# Fitting a minibinder to a four-helix bundle

An arginine stands at one end of our site, offering a positive charge to any acidic side chain within reach. It belongs to our target, a four-helix bundle protein from Cytophagales, and beyond it stretches a mostly helical surface dotted with methionines.

Here is the target, possibly one domain of a larger protein: MWDDFEENEEEDESEFDPKAHRDQIYAHPLMKKANEIVSLTHALVGSLDEARKELYGGMMMEDAMIMSAKFAGAEGVNDYIHKMENATIMKVHARHLNSMTYQLAMEETHAEEHLNLLREAIEEFKILFVAWVKGFDSQDRYDDGWGLFV

And here is our starting binder, 66 residues long: SEKIKEEARKEFEKLANKILNSDDDDDEELKELFKDAFYYFAVYFGFDDDDVEIFNLMLRVLDKMS

In silico complex, binder last:
């Protein structure tokens, strides 16, 4: 058969098994926690009045879904710098989502026990996130020229 | 790769539309469709987190399943 590029590309891409990749991603404790956070956030947003759904709902759902999506993105690359970029985005959105639970508390939209469910899930996510980031191989770098994480 | 991103977008759109066109009755098959749809959404959105069309499609799916 022809050159190494086609053999490697065919093996990687034609042998890609989305179900196996899905199962690997879903087995990861950080992904499980991120998905729990999506469910909790959706429940909180769904019980908001229509005005608050328009003001906050989209932002809160974006925060939660980015945590799952950027985890999947980071697991799809080997490069430390790109992994750290995805991780940074996850952190920023987790922090913003957490701050929104205090905004909702000030506006008295939910019982504190329901807001605490999301806050506790975010804290558990943070613990798993720290362990996950420690596993990145900082020697596997591709300098993208932007000066971060170099 | 770009192939993985394109496949994820296509699979998500297919599964999302199937969910949105389904009967609203409780359905274990619908829950399995949702699991697959969310996976492909996450893979795609991990590459392109500013795609408002795909984001809004996922919101419609979440609302349908609630």
């Amino acid at each position: 058969m022809w050159d190494d590029f086609e053999e490697n590309e065919e093996e990687d891409e034609s042998e890609f098994d989305p179900k196996a990749h899905r199962d690997q991603i879903y087995a990861h404790p950080l992904m499980k926690k991120a998905n729990e956070i999506v469910s909790l956030t959706h429940a909180l947003v769904g019980s908001l009045d229509e005005a608050r759904k328009e003001l906050y709902g989209g932002m809160m759902m974006e925060d939660a879904m980015i945590m799952s999506a950027k985890f999947a993105g980071a697991e799809g690359v080997n490069d430390y710098i790109h992994k750290m970029e995805n991780a940074t985005i996850m952190k920023v959105h987790a922090r913003h989502l957490n701050s929104m639970t205090y905004q909702l508390a000030m506006e008295e939209t939910h019982a504190e026990e329901h807001l605490n469910l999301l806050r506790e899930a975010i804290e558990e996510f943070k613990i798993l996130f720290v362990a996950w980031v420690k596993g990145f191989d900082s020697q596997d770098r591709y300098d993208d020229g932007w000066g971060l994480f170099v | 790769s770009e192939k993985i991103k394109e496949e994820a977008r296509k699979e998500f759109e297919k599964l999302a539309n199937k969910i949105l066109n389904s009967d609203d009755d409780d359905d274990e098959e619908l829950k399995e469709l949702f699991k697959d749809a969310f996976y492909y959404f996450a893979v795609y959105f991990g590459f392109d987190d500013d795609d408002v069309e795909i984001f809004n499609l996922m919101l419609r799916v979440l609302d349908k399943m609630s």

Every structure and binding effect we discuss is computed, and would need an experiment to confirm it.

That arginine is the target's R22, and it pairs with the binder's D36. The binder's helix 2 runs from there toward the target's K70, while helix 3 covers the target's H42, M61 and M65. Each step makes one or more swaps in the current lead, our best binder so far.

## Along helix 2

We begin with Y40→F, at a tyrosine that only grazes the target's P18. The short version: likely much better binding. F40 settles against P18, and the binder's D49 gains contact with the target's I66. Shedding the hydroxyl plausibly suits the nonpolar proline ring. This becomes the current lead.

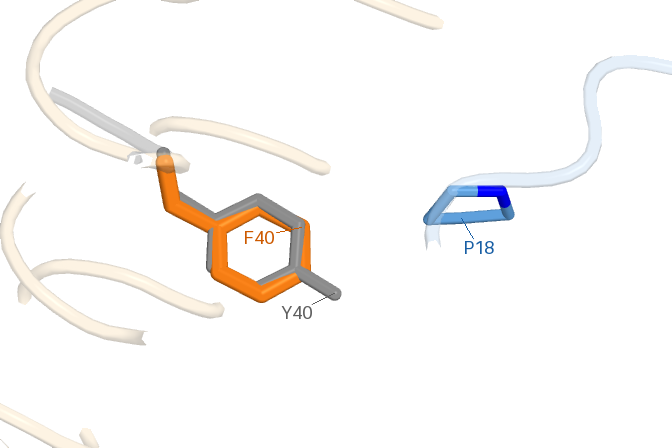
Y40→F beside the target's P18, with the old side chain gray, the new one orange and target residues blue. Here and below, any dashes link polar atoms that lie close in one sampled model; the description keeps to bonds found in a majority of the models.

Next come K35→Y, F40→N and D49→R. On the target, K35 touches Y26, F40 touches P18, and D49 meets I66 and forms a salt bridge with K70. As a result of these swaps, predicted affinity drops sharply. No reliable pose emerges. An arginine facing a lysine could be repulsive, but we cannot separate the three effects.

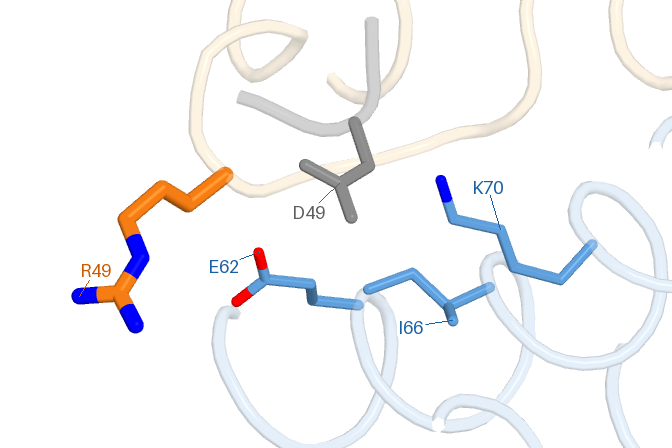
D49→R laid onto the earlier pose, with the target's E62, I66 and K70.

Now take D36→K, F45→H and D49→Q. The aspartates pair with the target's R22 and K70, and F45 lies against its I66 and A69. When evaluated, the trio badly hurts modelled binding. The pose shifts, and although H45 hydrogen-bonds to the target's E62, both salt bridges disappear. Their loss is a plausible cause.

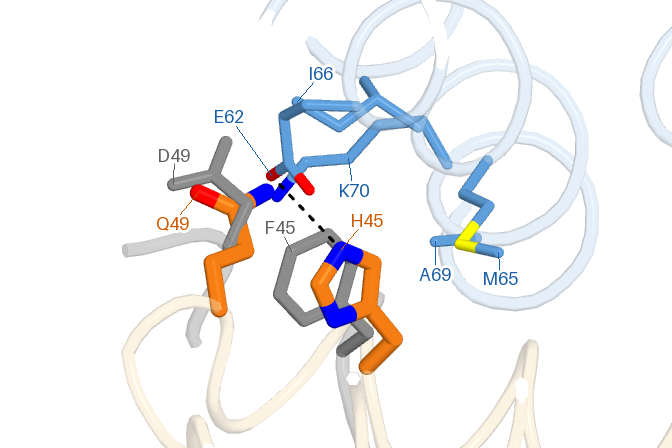
F45→H and D49→Q with the target's E62, M65, I66, A69 and K70.

This step combines S1→Q, F38→M, A42→G and F45→Y. S1 brushes the target's E13, F38 rests on its M31, N35 and S68, A42 skims the patch around its S68, and F45 covers its I66 and A69. In short, binding is likely much worse. The complex cannot be placed with confidence. Losing a central ring and putting glycine in a helix are both suspects.

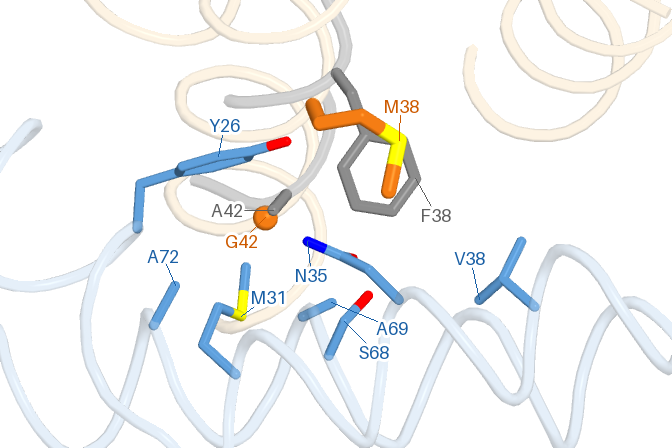
F38→M and A42→G with the target's Y26, M31, N35, V38, S68, A69 and A72.

## Helix 3 and its neighbors

F55→L changes a ring that spans the target's M61, E62 and M65. With this swap, predicted affinity decreases. Of those partners, leucine keeps only E62. In this setting, the smaller side chain seems unable to cover the methionines.

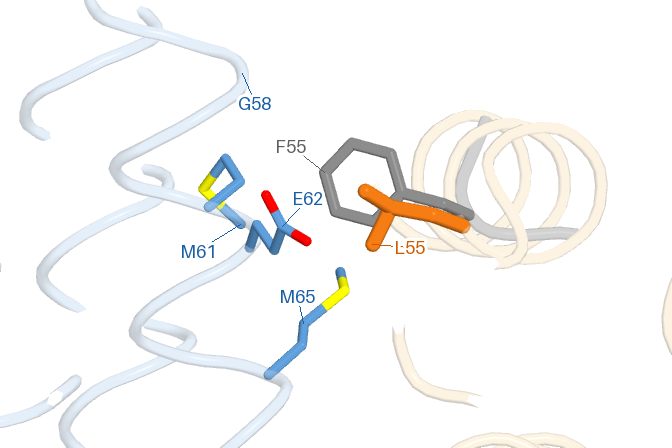
F55→L with the target's G58, M61, E62 and M65.

We try K3→Y, D36→E and L62→S. K3 has no lasting target contact, D36 pairs with the target's R22, and L62 leans on its V38 and H42. Evaluated together, they hurt computed binding severely. E36 keeps the salt bridge, but S62 hardly reaches the target, so suspicion falls on the lost hydrophobic contact.

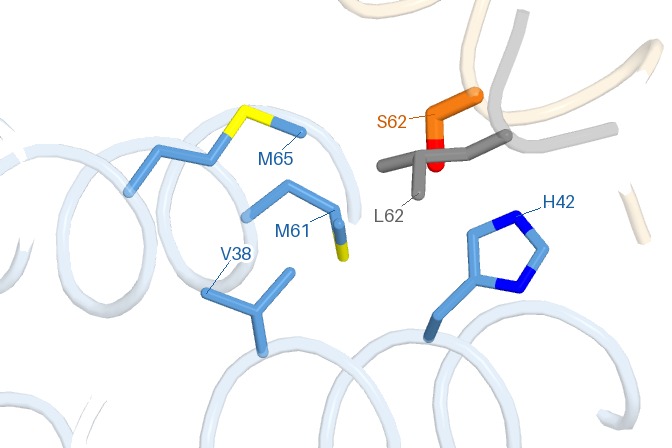
L62→S with the target's V38, H42, M61 and M65.

## The center of the interface

Consider K35→L, F38→W, A42→I and F45→I. On the target, K35 meets Y26, F38 meets M31, N35 and S68, A42 skims S68 and its neighbors, and F45 covers I66 and A69. The short version: likely better binding.

The pose shifts. L35 lies against the target's R22 and Y26. W38 reaches from its Y26 to its M65 and hydrogen-bonds to its N35, something phenylalanine's ring cannot do. I42 sits on the target's M31, S68 and A69, and the binder's E32 now pairs with K19 and R22 opposite. Meanwhile, the binder's F40 and I45 lose touch. A better-filled center may explain the gain, though no swap earns individual credit. All four enter the current lead.

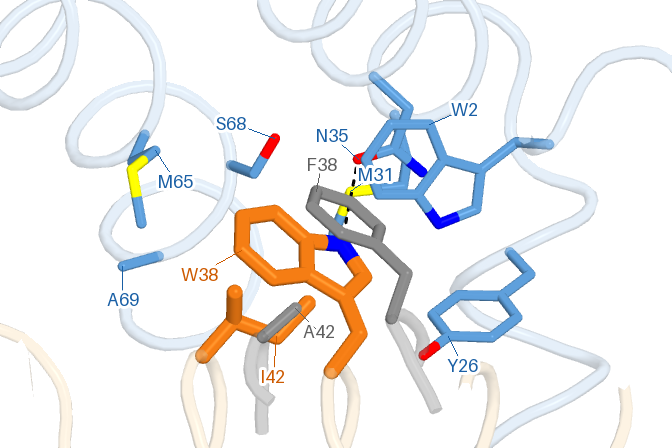
F38→W and A42→I with the target's W2, Y26, M31, N35, M65, S68 and A69.

Next are I42→V, F55→Y, L62→N and S66→N. I42 holds its new patch, F55 and L62 both touch the target's M65, and S66 grazes its H42. As a result, predicted affinity falls steeply. We get no trustworthy pose, perhaps because several hydrophobic contacts become smaller or more polar at once.

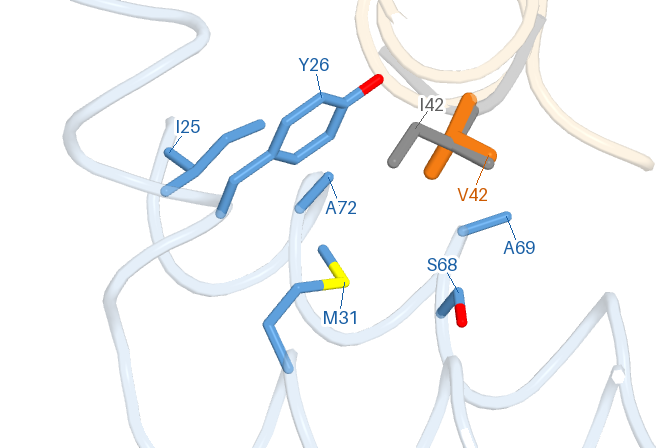
I42→V laid onto the earlier pose, with the target's I25, Y26, M31, S68, A69 and A72.

Then we have D36→T, I42→F and F47→L. On the target, D36 pairs with R22, I42 sits by S68, and F47 contacts E62, M65, I66 and A69. Evaluation finds that these greatly hurt modelled binding. Again the pose is uncertain. A ring at position 42 may be too bulky, but the other swaps cloud that reading.

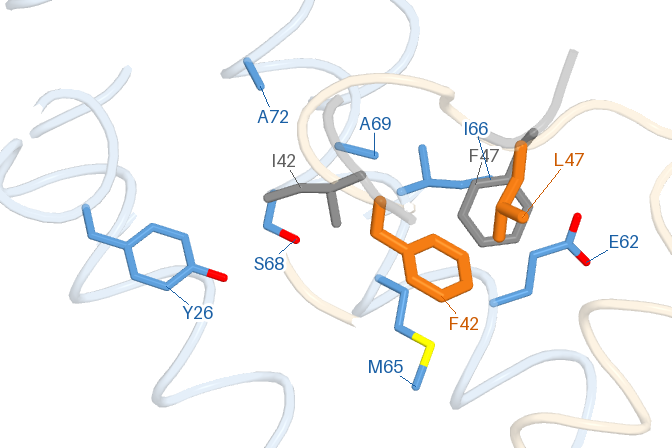
I42→F and F47→L with the target's Y26, E62, M65, I66, S68, A69 and A72.

## Around the rim

V43→I enlarges a residue that lightly touches the target's H21, I25 and A72. In brief, there is likely no change in binding. I43 stays marginal, and gains by the binder's I42, I45 and G46 may offset losses at its F47. We keep valine.

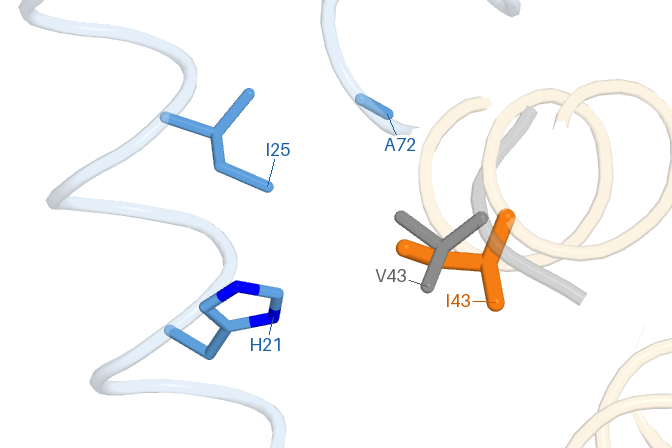
V43→I with the target's H21, I25 and A72.

E53→A alters a residue with no steady partner on the target. Following this swap, predicted affinity decreases sharply. A53 has no partner either. Elsewhere, the binder's E32 loses the target's K19, and W38 loses the target's S68, but the contacts do not explain why.

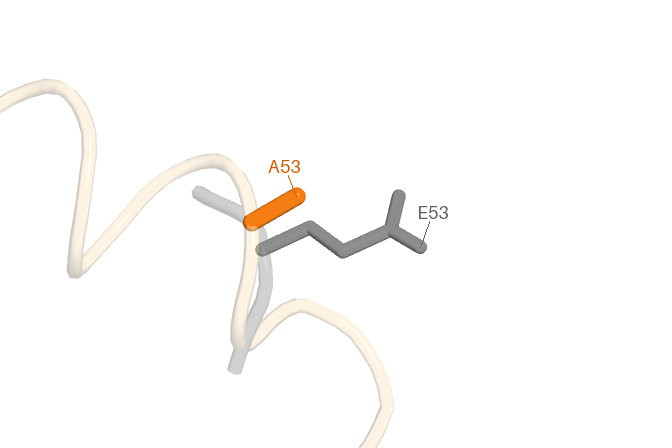
E53→A, with no target residue close enough to draw.

Now come D25→L, D36→S, F40→Y and F55→L. D25 and F40 make no steady target contact here, D36 pairs with the target's R22, and F55 spans its M61, E62 and M65. Taken together, these neither help nor hurt computed binding. The pose shifts, S36 hydrogen-bonds to R22, and L55 again keeps only E62. So the earlier preferences at binder positions 40 and 55 seem to depend on context. The current lead stays.

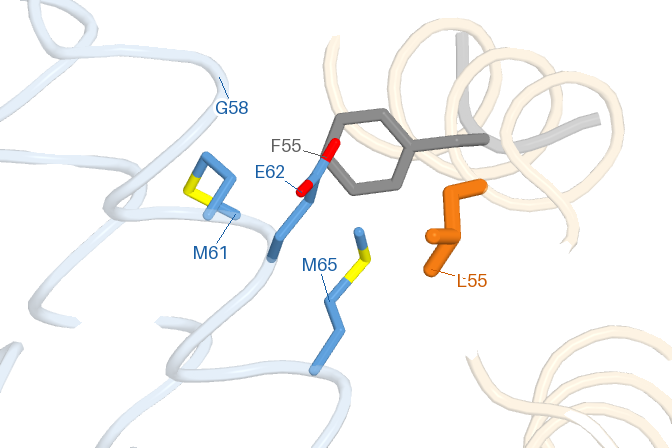
F55→L with the target's G58, M61, E62 and M65.

Take E32→Q, F34→I and S66→T. E32 bridges the target's K19 and R22, F34 touches its M1 and W2, and S66 brushes its H42. The short version: likely far worse binding. The binder moves, Q32 and I34 find no stable partners, and the binder's L35 and W38 leave the target's Y26. Removing a charge and a ring may loosen this whole end.

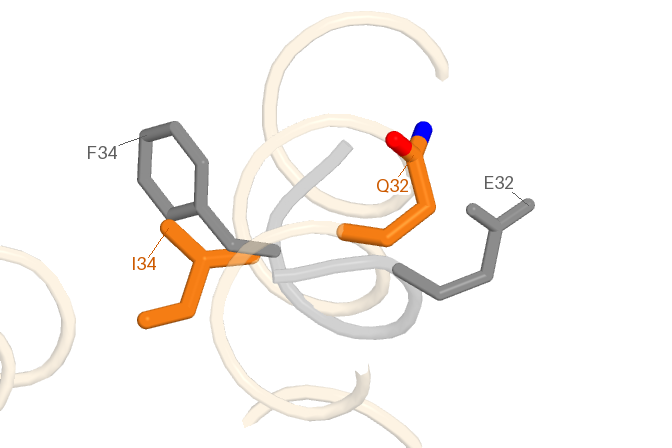
E32→Q and F34→I, with the old binder laid onto the new pose and no target residue close enough to draw.

## The flanks of helices 2 and 3

We turn to G46→S, V52→K and L59→V. G46 skims the target's A69, V52 has no steady contact, and L59 touches its M61. As a result of the three, predicted affinity increases. K52 forms a salt bridge with the target's E62, S46 makes a backbone hydrogen bond with its K70, and V59 retains M61. The binder's D49 also regains K70, although its F47 loses contacts. Better charge pairing is a reasonable explanation, and all three join the current lead.

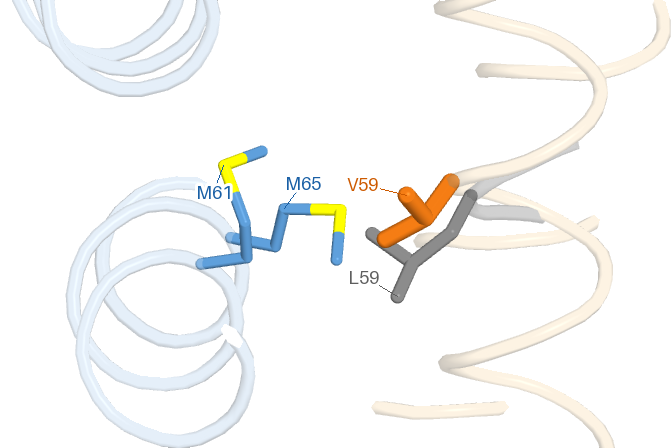
L59→V with the target's M61 and M65.

D25→L, on its own, changes a loop residue with no lasting target contact. On evaluation, it neither helps nor hurts modelled binding. Leucine finds no partner either, which probably explains the indifference. We keep aspartate.

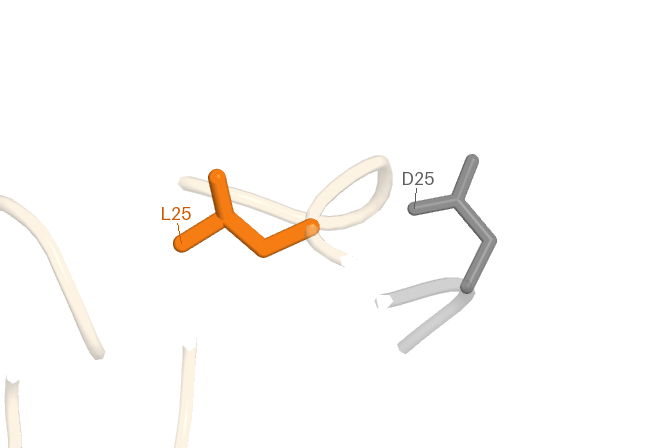
D25→L, with the old binder laid onto the new pose and no target residue close enough to draw.

Here we combine L35→Y, D36→K and I45→H. On the target, L35 lies against R22 and Y26, D36 pairs with R22, and I45 touches A69. In short, binding is likely much worse. The pose shifts, Y35 and H45 lack steady partners, K36 meets the target's W2, and the binder's D49 loses its salt bridge. Reversing the charge facing R22 may contribute.

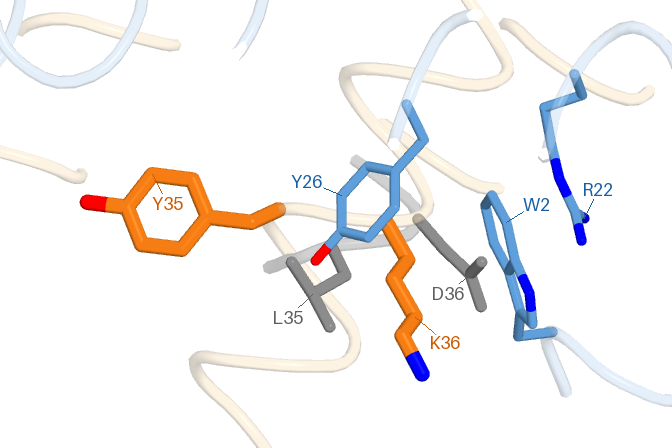
L35→Y and D36→K with the target's W2, R22 and Y26.

## What this target wants

Our best design carries K35→L, F38→W, Y40→F, A42→I, F45→I, G46→S, V52→K and L59→V. It has a confidently modelled interface and is predicted to bind far better than the start.

Its sequence is: SEKIKEEARKEFEKLANKILNSDDDDDEELKELFLDAWYFFIVYISFDDDDKEIFNLMVRVLDKMS

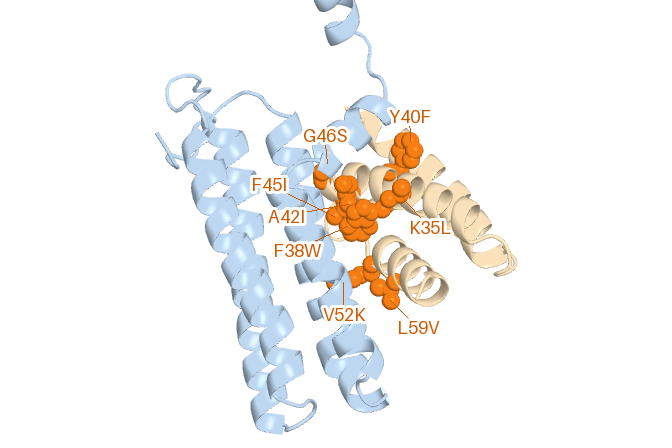
The final complex, with the target pale blue, the binder pale orange and side chains that differ from the start as orange spheres.

The predictions favor a hydrophobic center on the binder: L35 against the target's Y26, W38 reaching its N35 and M65, and I42 over its S68, A69 and A72. On helix 3, they favor F55 by the target's M65 and L62 by its H42. The binder's Y39, F41, M58 and D63 also contribute contacts, but were never varied.

Around that center, the predictions favor complementary charges: the binder's E32 and D36 facing K19 and R22, its D49 facing K70, and its K52 facing E62.

They disfavor designs with positive charges at binder positions 36 or 49, or small polar residues at 62, though that evidence comes from combined swaps. They also favor keeping the binder's E53, a reminder that a residue can matter without touching the target.